Client: How does a nanobody grip a site where greasy helical side chains lie among charged and polar ones? The target is a DNA-binding protein from Coriobacteriia, possibly just one domain of it.

Target sequence: MNLFTSDSYRLLCLLANLQTDTLDGKRVRESQQEIAELFHVSKGKLNPLMQSLVASGCIRKYRARSGYTVTDLGARVVEHIAQLEALAHASTESES

Starting nanobody: EVQLVESGGGLVQAGGSLRLSCVASGIDVSKSLMAWYRQPPGNERDWVATIVKKLLLYADSVKGRFTVSRDNAKNTLYLQMNSLEPEDTATYYCWDRPRKIWGQGTLVTVSS

Consultant: It has to cover hydrophobic target residues such as L14, L38 and F39 while accommodating R10, N17, E30 and H40. All structures and binding outcomes here are computed, not measured. Numbering runs sequentially along each chain, without an antibody scheme. Every swap is in the binder, and the baseline is the best design so far.

Client: In CDR3, R97 forms a salt bridge with target E30 and rests against L38. Where does R97E stand relative to the baseline?

Consultant: Behind it in predicted binding, with no reliable pose. An acid facing E30 probably turns attraction into repulsion.

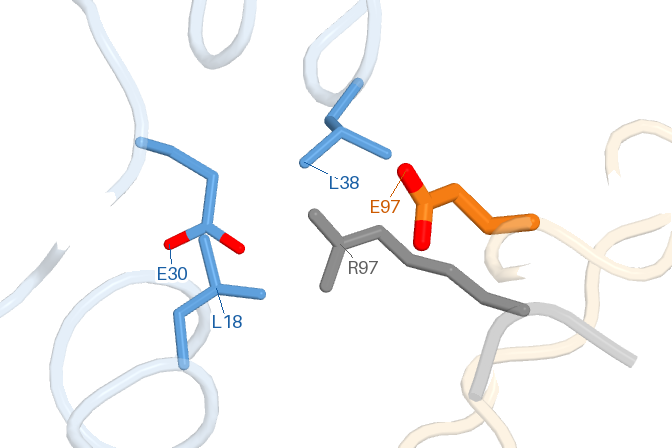
R97E near target L18, E30 and L38, with the old side chain gray, the new one orange and target residues blue. Each close-up shows one of several predicted models, with close polar atoms joined by dashes; the text counts only contacts that most of the models share.

Client: L55 in CDR2 lies against target C13 and L14. Does L55E outperform the baseline?

Consultant: No, it is predicted to underperform, and its placement is uncertain. Burying a charge on that nonpolar patch is likely costly.

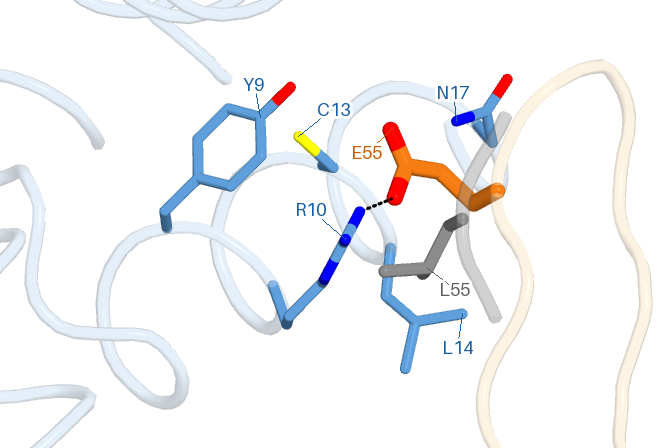
L55E near target R10, C13 and L14.

Client: L33 in CDR1 grazes target L14, and V52 in CDR2 sits against target N17. Is L33V/V52P a gain-of-binding variant?

Consultant: No, it loses predicted binding and finds no dependable pose. Proline may distort CDR2, though the shorter residue at 33 could also be responsible.

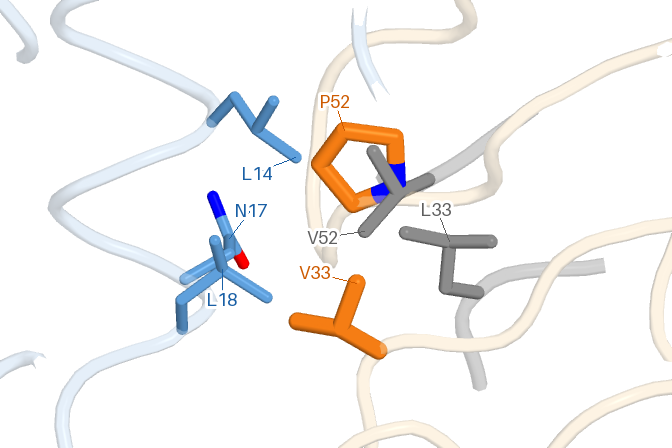
L33V/V52P near target L14, N17 and L18.

Client: L55 covers target C13 and L14, while its CDR2 neighbour L57 touches target R10 and F39. Where does L55W/L57I stand?

Consultant: Behind the baseline, with no convincing complex predicted. Both swaps stay hydrophobic, so the trouble may be shape, from either the bulky ring or isoleucine's branching.

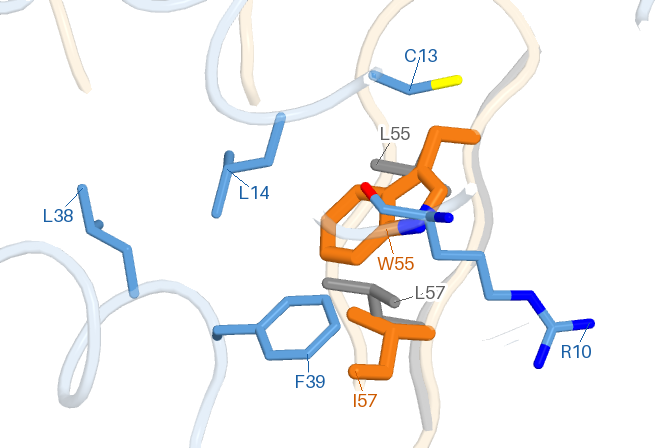
L55W/L57I laid onto the earlier design's pose, near target R10, C13, L14, L38 and F39.

Client: Again, L57 meets target R10 and F39, and R97 meets target E30 and L38. Does L57M/R97H beat the baseline?

Consultant: Yes, by a large predicted margin, and it becomes the baseline. M57 lies against target F39, while H97 hydrogen-bonds to E30 and retains L38. Binder K100 also gains a salt bridge with target E34. Flexible methionine may fit the aromatic ring well, and histidine offers a compact donor, but their shares cannot be separated.

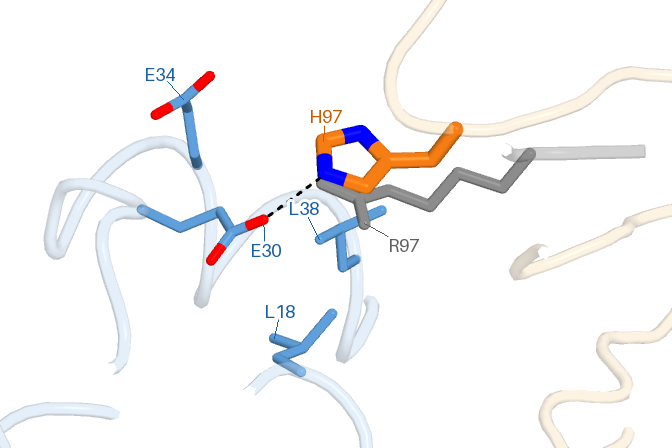
R97H near target L18, E30, E34 and L38.

Client: K53 in CDR2 leans on target N17, and L55 on target C13 and L14. Should K53R/L55K count as a gain?

Consultant: No, predicted binding drops sharply and no pose is trustworthy. As with L55E, a charge at 55 probably suits the patch poorly, although K53R may contribute.

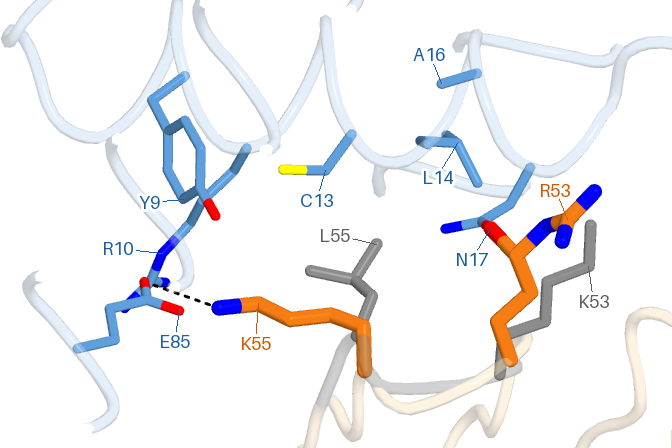
K53R/L55K near target R10, C13, L14 and N17.

Client: V52 touches target N17, whereas R99 in CDR3 has no lasting contact. Where does V52T/R99K land?

Consultant: Ahead in the prediction, so both swaps carry forward. T52 still meets N17, and K99 stays uninvolved. Binder K53 loses its hold on N17, while K54 gains target C13, V78 and a salt bridge with E79. Threonine's hydroxyl plausibly suits a polar neighbour, but neither swap is tested alone.

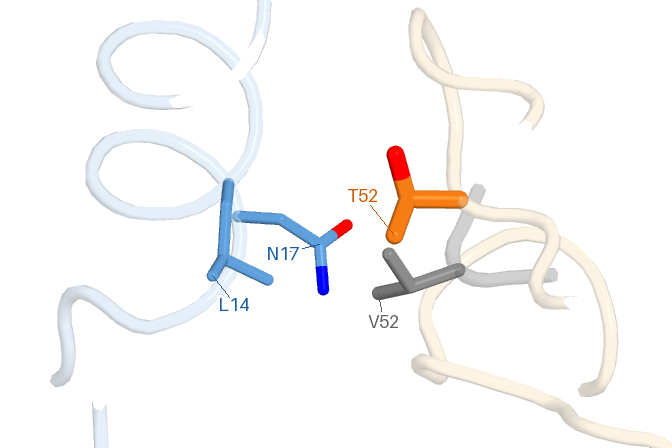
V52T near target L14 and N17.

Client: H97 hydrogen-bonds to target E30 and presses against E30 and L38. Does H97T outperform the baseline?

Consultant: No, it is predicted to do far worse, without a credible pose. Threonine can donate a hydrogen bond, but is probably too short to span those partners.

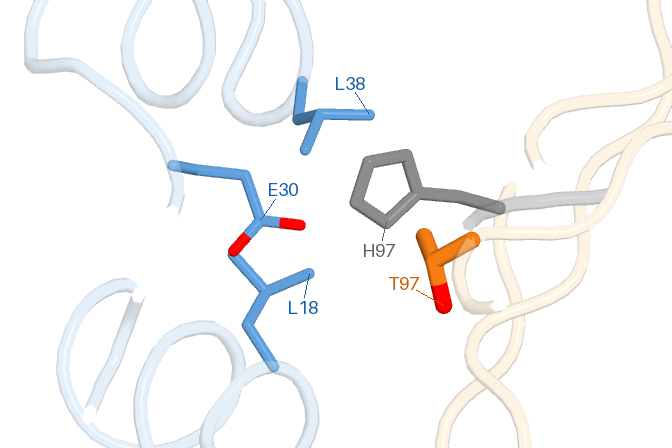
H97T near target L18, E30 and L38.

Client: M34 in CDR1 has no steady contact, and H97 engages target E30 and L38. Is M34I/H97Y a gain?

Consultant: No, predicted binding is about neutral, so the baseline stays. I34 makes no steady contact either. Y97 keeps both partners and the hydrogen bond, and adds target L18, suggesting that another donor-bearing ring fits. Binder K63 comes near the like-charged target R10, possibly offsetting a benefit.

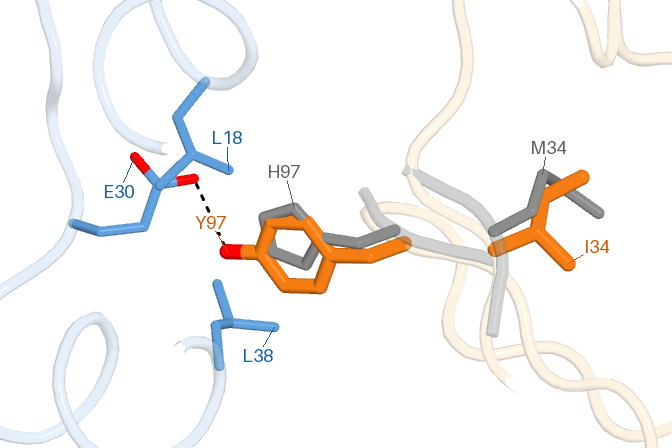
M34I/H97Y near target L18, E30 and L38.

Client: K53 now only brushes target N17. Where does K53G stand?

Consultant: Ahead in predicted binding, making it the new baseline. G53 also just brushes N17, but binder T52 gains a backbone hydrogen bond to it. Glycine may let the loop settle, even though binder Y37 loses target H40 and K54 loses target C13 and V78.

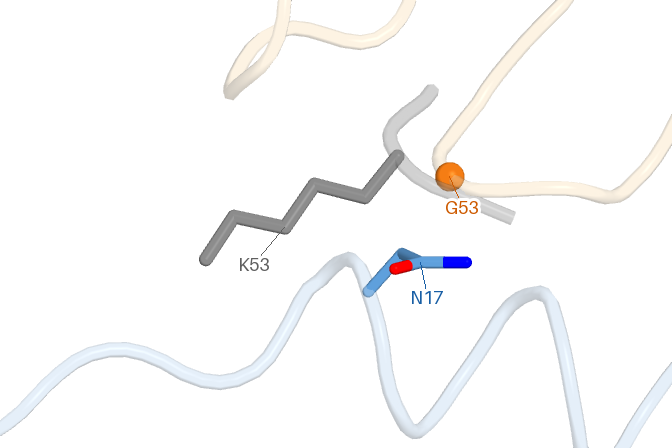
K53G near target N17.

Client: S32 in CDR1 has no regular contact with the target. Does S32D improve on the baseline?

Consultant: No, it is predicted to underperform. D32 remains off the target, yet binder W95 loses target L38, and H97 loses its packing against target E30. The effect seems indirect, and the contacts do not reveal its cause.

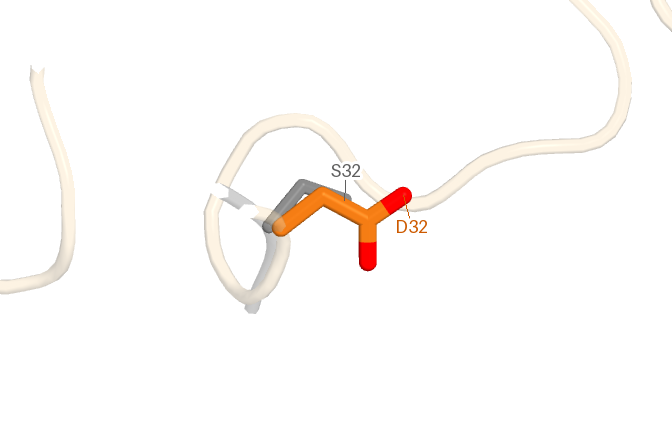
S32D, with no target residue close enough to be drawn.

Client: T52 has that backbone hydrogen bond to target N17, and M57 rests on target F39. Does T52H/M57W gain binding?

Consultant: No, the predicted loss is large, and the binder cannot be placed reliably. Either larger ring could crowd the CDR2 interface.

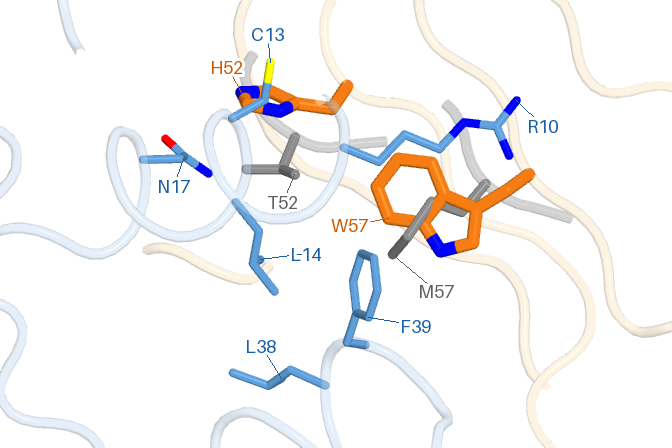
T52H/M57W near target L14, N17, L38 and F39.

Client: L33 now sits against target L38. Where does L33I fall?

Consultant: Behind the baseline in the prediction. I33 touches target L18 instead, and binder T52 adds a hydrogen bond to target N17. Leucine's shape may matter for reaching L38, and the extra bond evidently does not compensate.

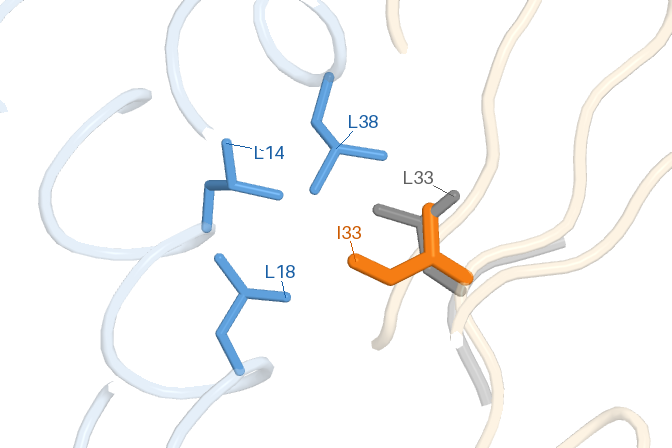
L33I near target L14, L18 and L38.

Client: T50 in CDR2 skims target H40, and W95 in CDR3 lies on target L38. Does T50D/W95N outperform the baseline?

Consultant: No, it falls far short in predicted binding, with no settled pose. Removing the large ring probably uncovers L38, though the new acid could hurt too.

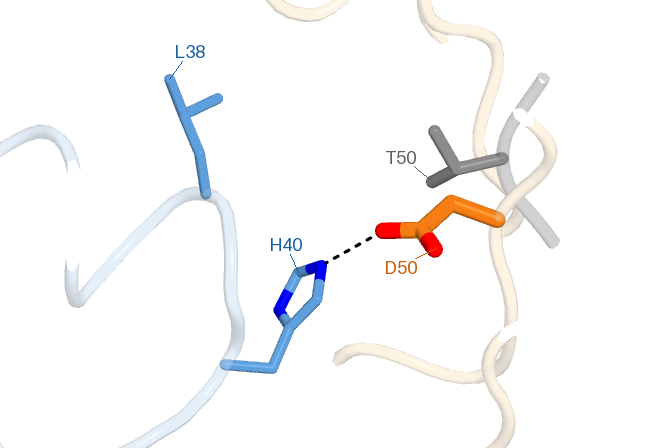
T50D near target L38 and H40.

Client: K54 in CDR2 now contacts target A82. Is K54Y a gain?

Consultant: No, it loses predicted binding. Y54 leaves A82 and only grazes target Y9. A rigid ring may fit this spot less well than lysine's flexible chain.

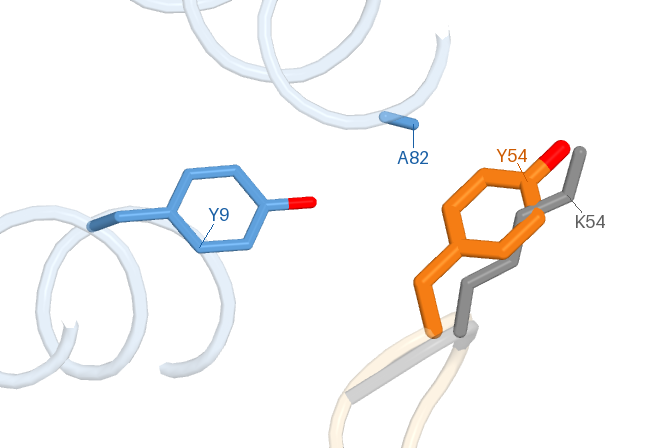
K54Y near target Y9 and A82.

Client: L33 touches target L38, and G53 is in slight contact with target N17. Where does L33M/G53Y stand?

Consultant: Behind the baseline, as modelled. M33 shifts to target L14 and L18. Y53 hydrogen-bonds to target E79 and, through backbone, to N17, and binder Y37 regains target H40. However, T52 trades its backbone bond to N17 for another hydrogen bond, L55 loses target C13, and H97 packs less against target E30. The new contacts may come at the expense of the existing fit, with neither swap clearly to blame.

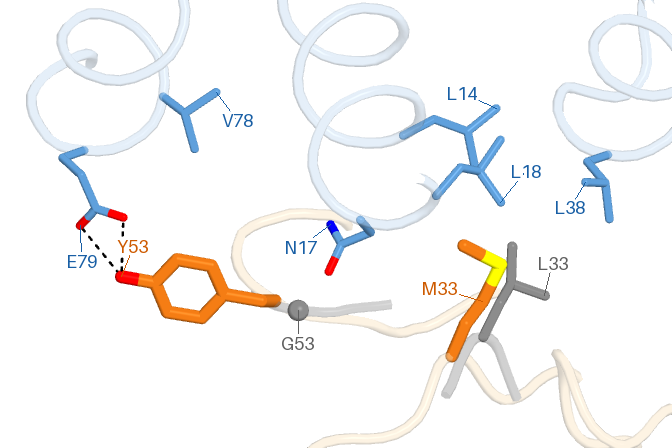
L33M/G53Y near target L14, N17, L18, L38 and E79.

Client: Which design is best overall?

Consultant: The one carrying V52T/K53G/L57M/R97H/R99K. It is predicted to bind far better than the start, with moderate confidence in its interface.

Final sequence: EVQLVESGGGLVQAGGSLRLSCVASGIDVSKSLMAWYRQPPGNERDWVATITGKLLMYADSVKGRFTVSRDNAKNTLYLQMNSLEPEDTATYYCWDHPKKIWGQGTLVTVSS

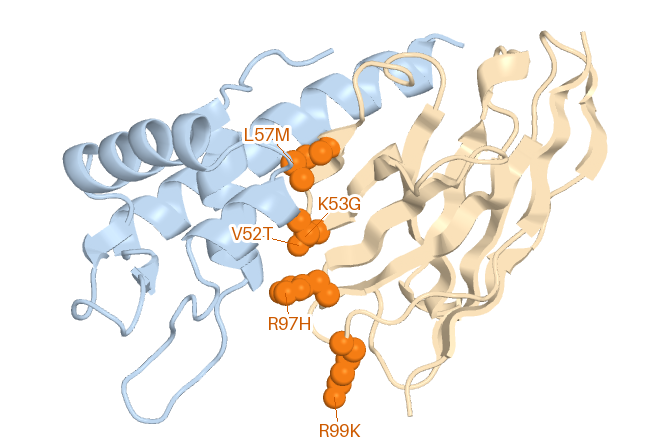
The final complex, with the target pale blue, the binder pale orange and side chains that differ from the start as orange spheres.

Client: What does this target want from a binder?

Consultant: The predictions favor a well-shaped hydrophobic core: binder L55 on target R10, C13 and L14, M57 on target F39, and both L33 and W95 on target L38. Position 97 suits a hydrogen-bond donor long enough to meet target E30 and L38, with histidine retained and tyrosine apparently tolerated. In CDR2, they favor small residues at 52 and 53 beside target N17, and flexible K54 against target A82. Framework W47 hydrogen-bonds to target H40 in both the starting and final designs, though no swap tests it.

They disfavor charge at 55, an acid at 32, an acidic or short side chain at 97, and replacing L33. Variants that add bulky rings to CDR2 also fare worse, although most carry a second swap.